# Substitutions in a nanobody against a carboxymuconolactone decarboxylase family protein

The target was a carboxymuconolactone decarboxylase family protein from Bacteroidota. The site was a largely helical surface together with the loop at the C terminus.

Target sequence: MNNNSLQTFVDEAPEVQKAYAEFIKSLIADKGLDNKTKQLIYIGMKMIADDERAVKMHVLMAKNTGATRDEVKTTVLLGLSVIGMKAVSKYLPLVLESFDEN

Starting nanobody (VHH) sequence: QVQLVESGGGLVQAGGSLRLSCAASGRTFRINAMGWFRQAPGKERESVAAILFEFYLPHYADSVKGRFTISRDNSKNTVYLQMNSLKPEDTAVYYCAAAPGWPITEPSSYAYWGQGTQVTVSS

Modelled complex:
Amino acid sequence: MNNNSLQTFVDEAPEVQKAYAEFIKSLIADKGLDNKTKQLIYIGMKMIADDERAVKMHVLMAKNTGATRDEVKTTVLLGLSVIGMKAVSKYLPLVLESFDEN
Amino acid sequence: QVQLVESGGGLVQAGGSLRLSCAASGRTFRINAMGWFRQAPGKERESVAAILFEFYLPHYADSVKGRFTISRDNSKNTVYLQMNSLKPEDTAVYYCAAAPGWPITEPSSYAYWGQGTQVTVSS
């Protein structure tokens, strides 16, 4: 999502945007899973949605919350049974490069 | 690497206002949240305000709600902290920090830190 499209949301629908932000705050605060686990799940969900930028972002967030390289790798490998070879041909190298980037 | 540069600190009388700025440069694609922390002498560094970029989701410490507003310039990698109704208790070094995204409320979540800018509120 680029900055102009987000600003349009804020400007054109401020009440809907405020409600949406509160909804997201509630998902982030939910205690059913720790933050590391939530980030790993988001990597998987964004890979299925084919959202490369979001996958890279959530790899960085997962690493920042203590996820290991193997945990991130396994998250992507689970995608083989869902989206087939794209999980390994596209996303496995993308995710590992993002994790290994200093 | 990401570099963060704070500006806008200074001396102000109680009840006054200041506006802090933090400009991010370098590998800014790695950051999707920015925030402000503060540390008074002899105290622990504490969260003041933060914003998660993707959802334009602000967070405020209870002690500053209603007085401080965090905002982001969408065309730049810059966040602002508008500080109104300042109190002597707000005196501290204010640090800009950046993170890959959520969570945004804990210092340990922030990978990049600025050098700090002094805010002094006289009674």

Residues were numbered sequentially along each chain, not by an antibody scheme. All structures and changes in binding came from computation, not experiment.

At the start, the binder's CDR1 loop lay against target M57, L60 and E101. CDR2 met target residues from L6 to K25, and CDR3 occupied a patch that included target I28, Y42, M61 and N64. Each step made substitutions in the incumbent, the best binder so far, and these were carried forward only if the variant ranked higher.

## 1. F29Y and P58T

In CDR1, F29 rested against target E101, while P58 in CDR2 had no stable contact. With F29Y and P58T, predicted affinity rose, and the variant became the incumbent. Y29 hydrogen-bonded to target E101, T58 formed a backbone hydrogen bond to target K25, and binder L57 gained contact with target I24. A tyrosine hydroxyl suits a carboxylate partner, although either substitution could have supplied the gain.

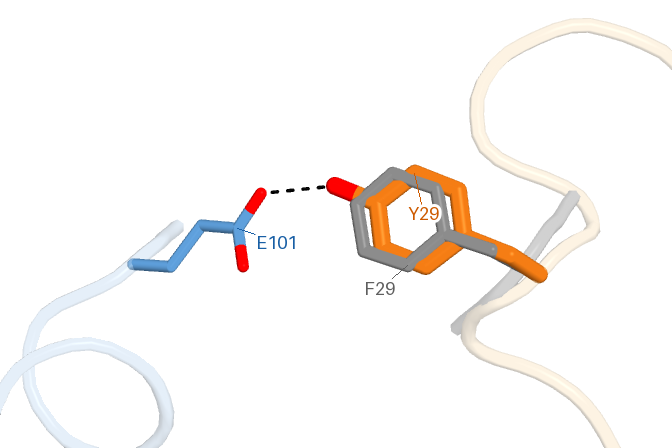
F29Y beside target E101, with the old side chain gray, the new one orange and the target blue. Dashes in these pictures mark polar contacts in a single prediction; the text follows the consensus of the predictions, so the two can differ.

## 2. P100A and S109R

This step made P100A and S109R in CDR3, where P100 lay against target L60, M61 and N64, and S109 made a backbone hydrogen bond to N64. The variant ranked lower. Alanine retained only L60, and arginine merely grazed N64. Binder F55 and W102 also lost backbone hydrogen bonds, suggesting a looser fit beyond the altered positions.

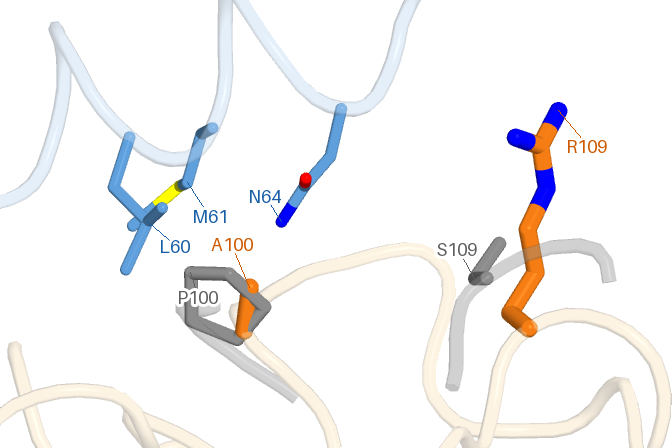
P100A and S109R with target L60, M61 and N64.

## 3. P100A and G101S

P100A again replaced the proline against target L60, M61 and N64, now with G101S at a CDR3 glycine that brushed M61. The pair was computed to be favorable and was retained. A100 touched L60 and made a backbone hydrogen bond to N64, while S101 still only brushed M61. Binder N32 reached target M61 and binder E54 bonded to target H58, although T58, W102 and P103 of the binder lost contacts. Serine is less flexible than glycine and may have steadied a loop deprived of its proline.

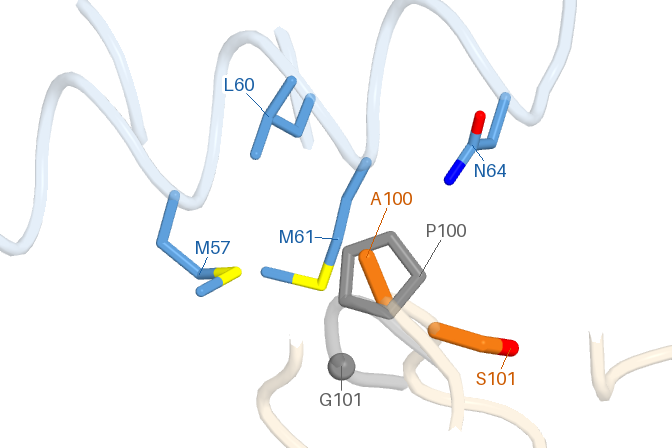
P100A and G101S with target M57, L60, M61 and N64.

## 4. R30S and S101N

R30S shortened a CDR1 arginine that lay along target L60 and formed a salt bridge with target E101, and S101N enlarged the serine near target M61. Predicted affinity fell sharply. S30 only skimmed target M57 and L60, and N101 scarcely reached M61 and N64. Losing arginine's charge and reach probably contributed.

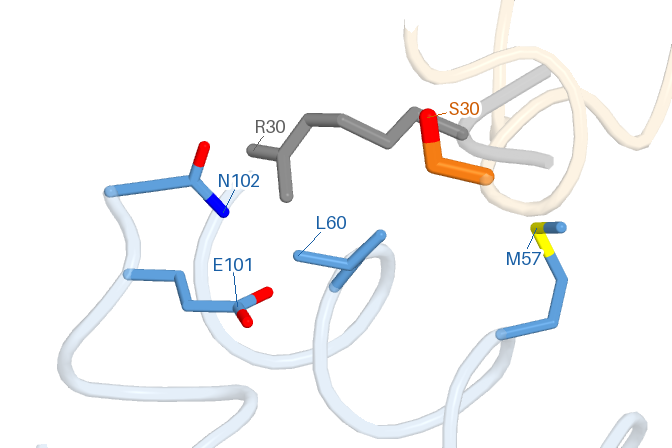
R30S with target M57, L60, E101 and N102.

## 5. P103E and S109R

Before P103E and S109R, both in CDR3, P103 only grazed target N35 and S109 had no lasting contact. The variant was predicted to bind more tightly and became the incumbent. E103 lay against N35 and hydrogen-bonded to it. R109 formed backbone-mediated hydrogen bonds with target N64 and rested on target T65, and binder T58 regained its bond to target K25. Longer polar side chains plausibly suited this polar patch. Given step 2, any benefit of arginine apparently depended on the surrounding loop.

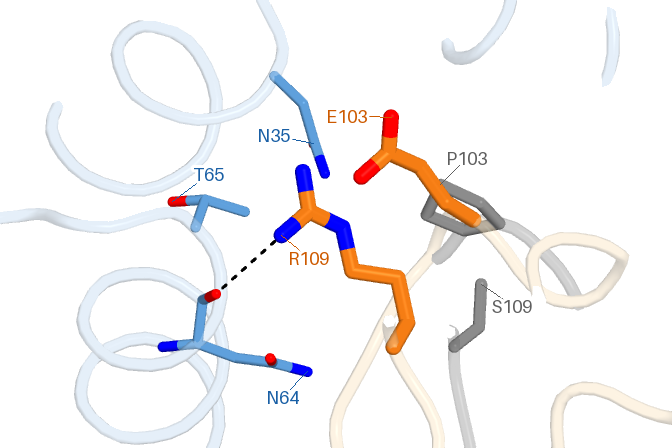
P103E and S109R with target N35, N64 and T65.

## 6. R30S and E103S

R30S, at the arginine engaging target L60 and E101, was paired with E103S, at the glutamate bonded to target N35. The combination was computed to be unfavorable. Both serines made only marginal contact, and binder R109 lost part of its hold on target N64 and T65. Serine was probably too short for either role, though neither substitution was tested alone.

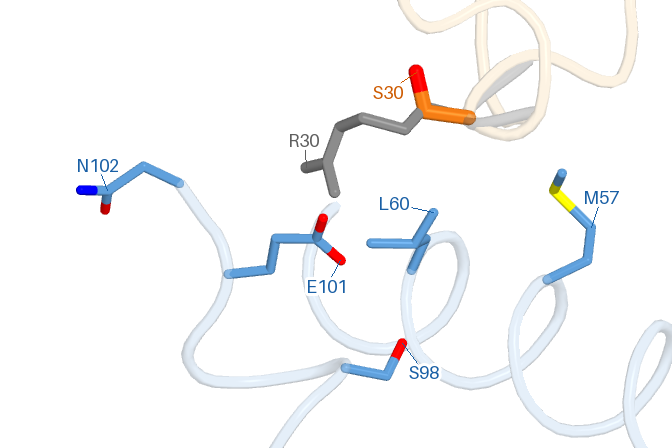
R30S among target M57, L60, S98, E101 and N102.

## 7. S101G and R109S

S101G and R109S restored starting residues where S101 skirted target M61 and N64, and R109 engaged N64 and T65. The variant ranked far lower. S109 made no stable contact, G101 remained marginal, and binder A100 lost its backbone bond to N64. Binder R27 and T58 lost polar contacts too. A shorter side chain and a more flexible backbone may together have loosened CDR3.

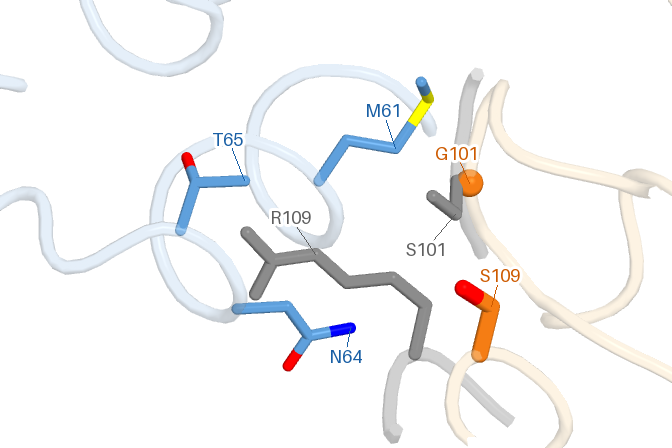
R109S and S101G with target M61, N64 and T65.

## 8. E54T and S101V

E54T altered a CDR2 residue in faint contact with target L6 and H58, and S101V altered the serine bordering target M61 and N64. Predicted affinity fell. Neither new residue made substantial contact, and binder E103 lost its hydrogen bond to target N35. The direct contacts explained little, but both replacements are β-branched and may have strained their loops.

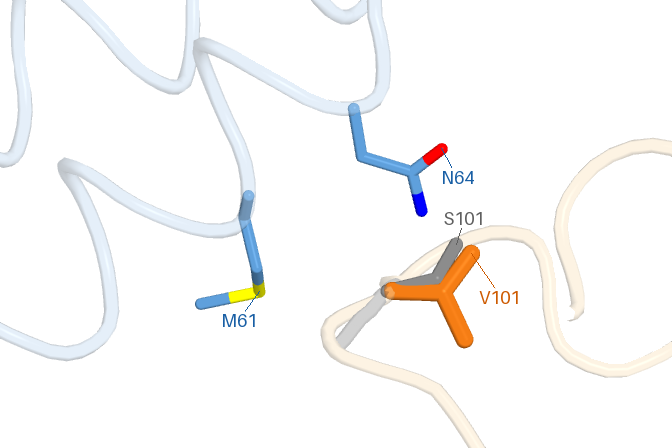
S101V near target M61 and N64.

## 9. R27P and L52I

R27 in CDR1 formed a salt bridge with target E101 and bonded to the backbone of target N102, while L52 in CDR2 grazed target I28. With R27P and L52I, the design was predicted to bind more weakly. P27 had no persistent contact, and I52 remained peripheral. The cost could have come from the lost arginine contacts, proline's backbone constraint or isoleucine's branching.

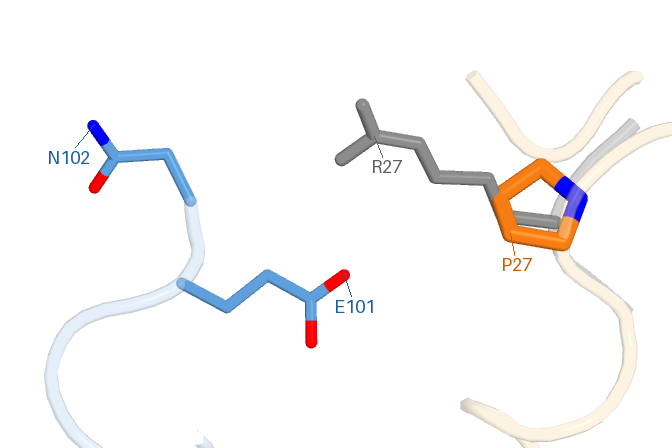
R27P near target E101 and N102.

## 10. R27N and F55A

R27N replaced the same arginine at target E101 and N102. F55A removed a CDR2 ring lying against target Y20 and I24. Predicted affinity was essentially unchanged, and the incumbent stayed. N27 made no stable contact, whereas A55 kept the packing and a backbone hydrogen bond to target Q17. Unless the effects offset each other, neither large side chain was essential, so the lost salt bridge alone was unlikely to explain step 9.

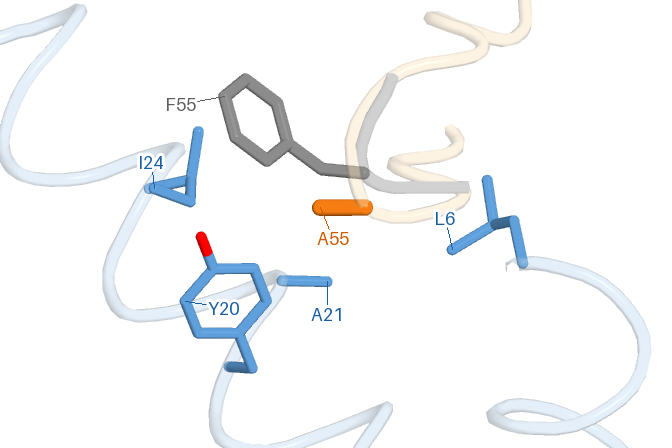
F55A with target L6, Y20, A21 and I24.

## 11. I31L and W102L

I31L changed a CDR1 residue that brushed target M57. W102L changed the CDR3 tryptophan seated among target I28, K38, Q39, Y42, H58 and M61. The pair was computed to be strongly unfavorable. L102 reached only I28 and M61, while L31 behaved much as isoleucine had. The likeliest cause was that leucine could not fill the space occupied by the broad indole ring.

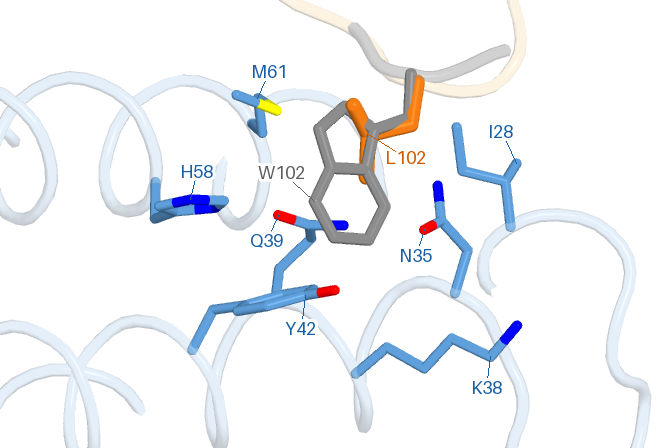
W102L among target I28, N35, K38, Q39, Y42, H58 and M61.

## 12. I31E and R109F

I31E placed a charge at the position skimming target M57, and R109F replaced the arginine engaging target N64 and T65. Predicted affinity fell steeply. E31 only grazed target L60, F109 found no steady partner, and binder F55, T58 and E103 lost hydrogen bonds. A nonpolar ring probably suited the polar patch poorly, though the new charge may also have been costly.

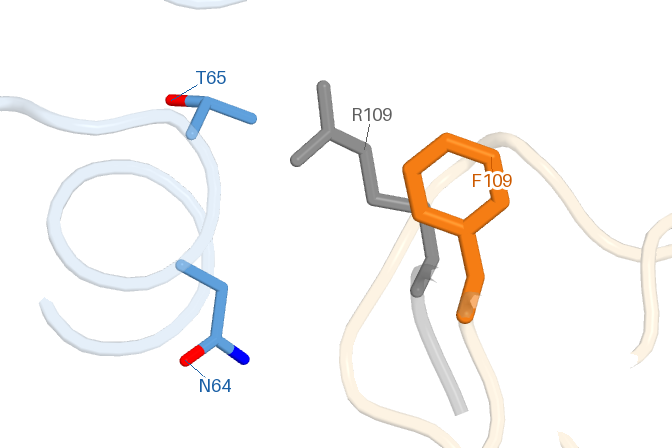
R109F near target N64 and T65.

## 13. F53L and S101G

F53 in CDR2 lightly touched target L6, as S101 did target M61 and N64. After F53L and S101G, the design was predicted to bind far more weakly. Both new residues remained marginal, so their own contacts did not explain the drop. Binder R27 lost its salt bridge, and F55 and T58 lost backbone bonds, perhaps reflecting altered loop shapes.

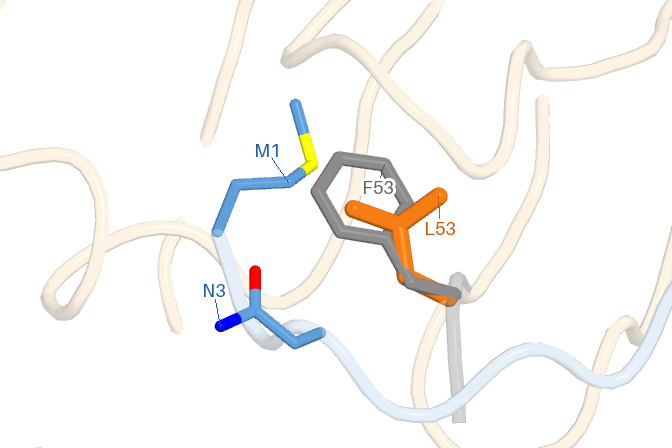
F53L near target M1 and N3.

## 14. F55Y and E103P

F55Y added a hydroxyl to the ring against target Y20 and I24, and E103P reverted the glutamate bonded to target N35. The variant ranked much lower. Y55 preserved the phenylalanine's contacts, but P103 made none that lasted. Binder W102 lost contact with target H58, and binder R30 lost its salt bridge. This pattern pointed toward position 103 without excluding an effect of the tyrosine.

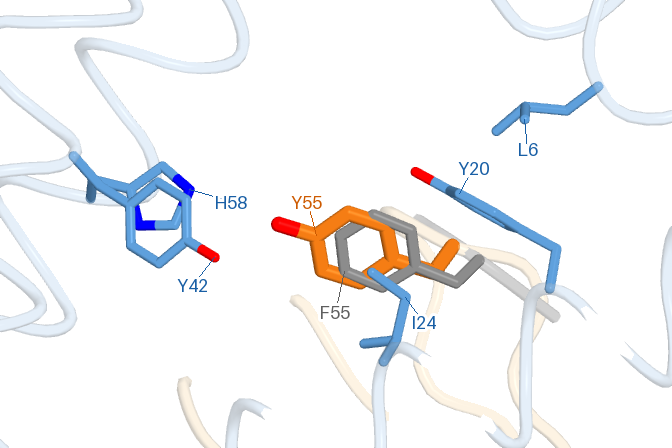
F55Y with target L6, Y20, I24, Y42 and H58.

## 15. Y29W and L57I

Y29W replaced the tyrosine bonded to target E101, and L57I changed a CDR2 leucine resting on target I24 and K25. Predicted affinity fell. I57 kept those partners and added target A21, whereas W29 left E101 and only brushed target M57. Loss of the hydroxyl bond was a plausible cause, alongside reduced CDR3 contact.

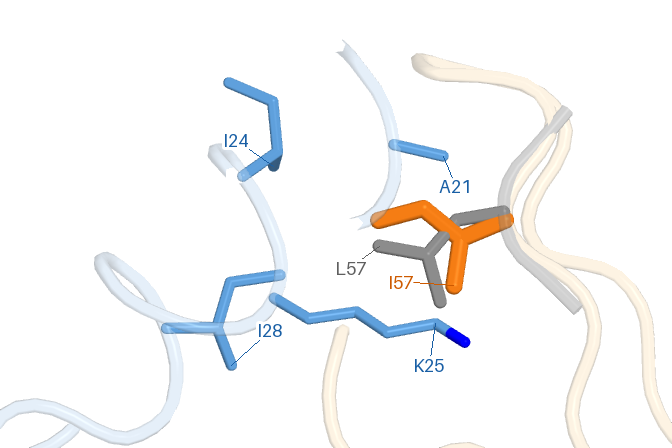
L57I with target A21, I24, K25 and I28.

## 16. F53W and A100V

F53W enlarged the ring near target L6, and A100V enlarged the alanine that touched target L60 and bonded to N64. The step was computed to be unfavorable. W53 stayed peripheral and V100 added contact with target M61, but binder F55, E103 and R109 lost hydrogen bonds. Extra bulk at either position may have displaced these polar contacts.

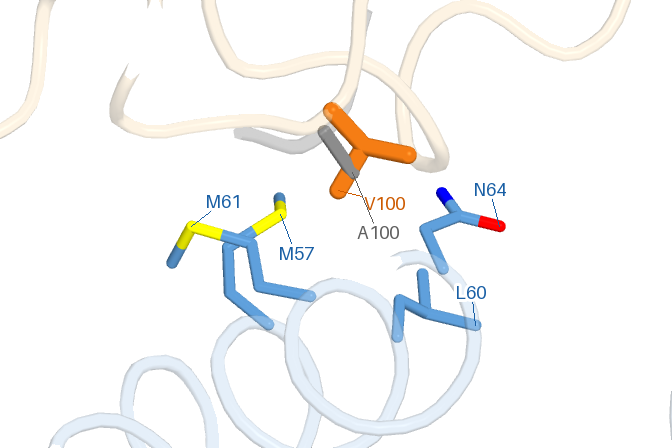
A100V with target M57, L60, M61 and N64.

## 17. Y29Q and R109Y

Y29Q and R109Y replaced the residues bonded to target E101 and N64, respectively. The variant was predicted to bind more weakly. Q29 only skimmed target M57, Y109 scarcely met N64, and binder E103 disengaged from target N35. Both new side chains can form hydrogen bonds, which suggested that reach and geometry mattered as well as polarity.

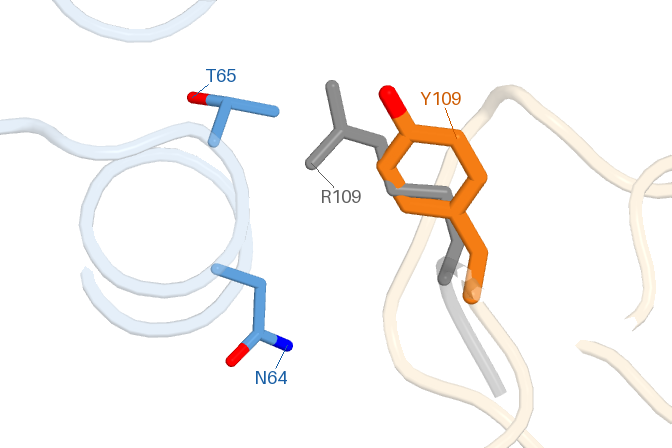
R109Y near target N64 and T65.

## 18. F53Y and S101M

F53Y modified the ring grazing target L6, and S101M lengthened the side chain bordering target M61 and N64. The design ranked lower. Neither residue gained a firm contact, while binder E103 and R109 lost their packing against target N35 and T65. Methionine may have disturbed CDR3 without finding a hydrophobic partner.

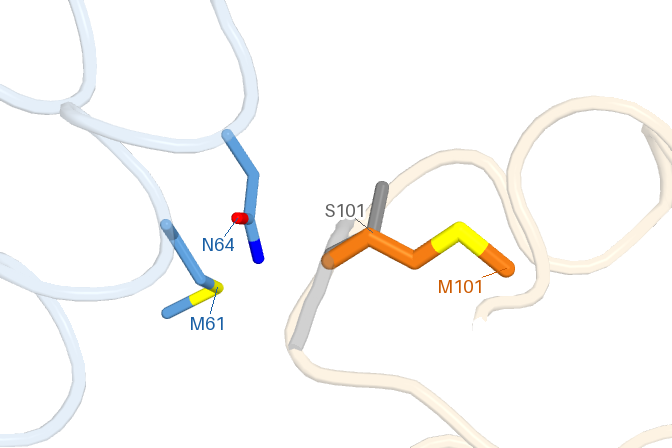
S101M near target M61 and N64.

## 19. T58M and E103Y

T58 made a backbone hydrogen bond to target K25, and E103 bonded to target N35. With T58M and E103Y, predicted affinity fell. Y103 kept the N35 bond and also reached target I28, but M58 only brushed K25, and binder R109 lost its contacts with target N64 and T65. These losses probably outweighed the added aromatic packing.

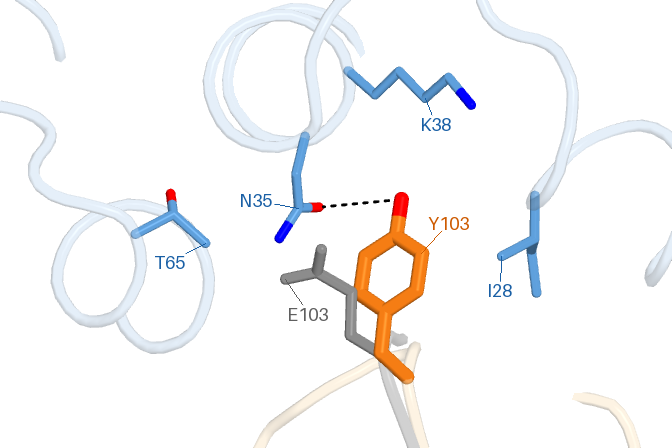
E103Y with target I28, N35, K38 and T65.

## Final design and target preferences

The best design was the incumbent from step 5, carrying F29Y, P58T, P100A, G101S, P103E and S109R. It ranked far higher than the starting nanobody, and its interface was predicted with confidence.

Final sequence: QVQLVESGGGLVQAGGSLRLSCAASGRTYRINAMGWFRQAPGKERESVAAILFEFYLTHYADSVKGRFTISRDNSKNTVYLQMNSLKPEDTAVYYCAAAASWEITEPSRYAYWGQGTQVTVSS

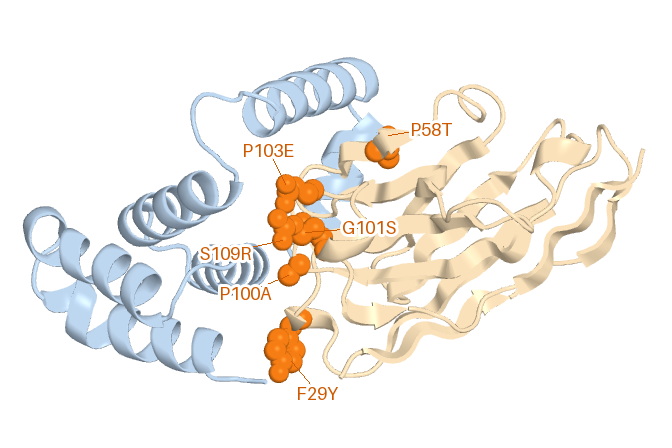
The final complex, with the target pale blue, the binder pale orange and side chains that differ from the start as orange spheres.

Because substitutions came in pairs, preferences at single positions remained inferences. The predictions favored a large aromatic at binder position 102, where tryptophan spanned target I28, Y42, M61 and their neighbors. They also favored long polar side chains in CDR3, with E103 at target N35 and R109 at target N64 and T65, supported by the small A100 and S101. In CDR1, the hydroxyl of Y29 and the positive charge of R30 suited target E101. CDR2 supplied hydrophobic contact around target Y20 and I24 and backbone bonds to target Q17 and K25, with F55A tolerated alongside R27N.

The predictions disfavored variants that shortened binder R30 or W102, replaced Y29, E103 or R109, or put glycine or a larger residue in place of S101. Added bulk also fared poorly when its new packing came with the loss of hydrogen bonds nearby.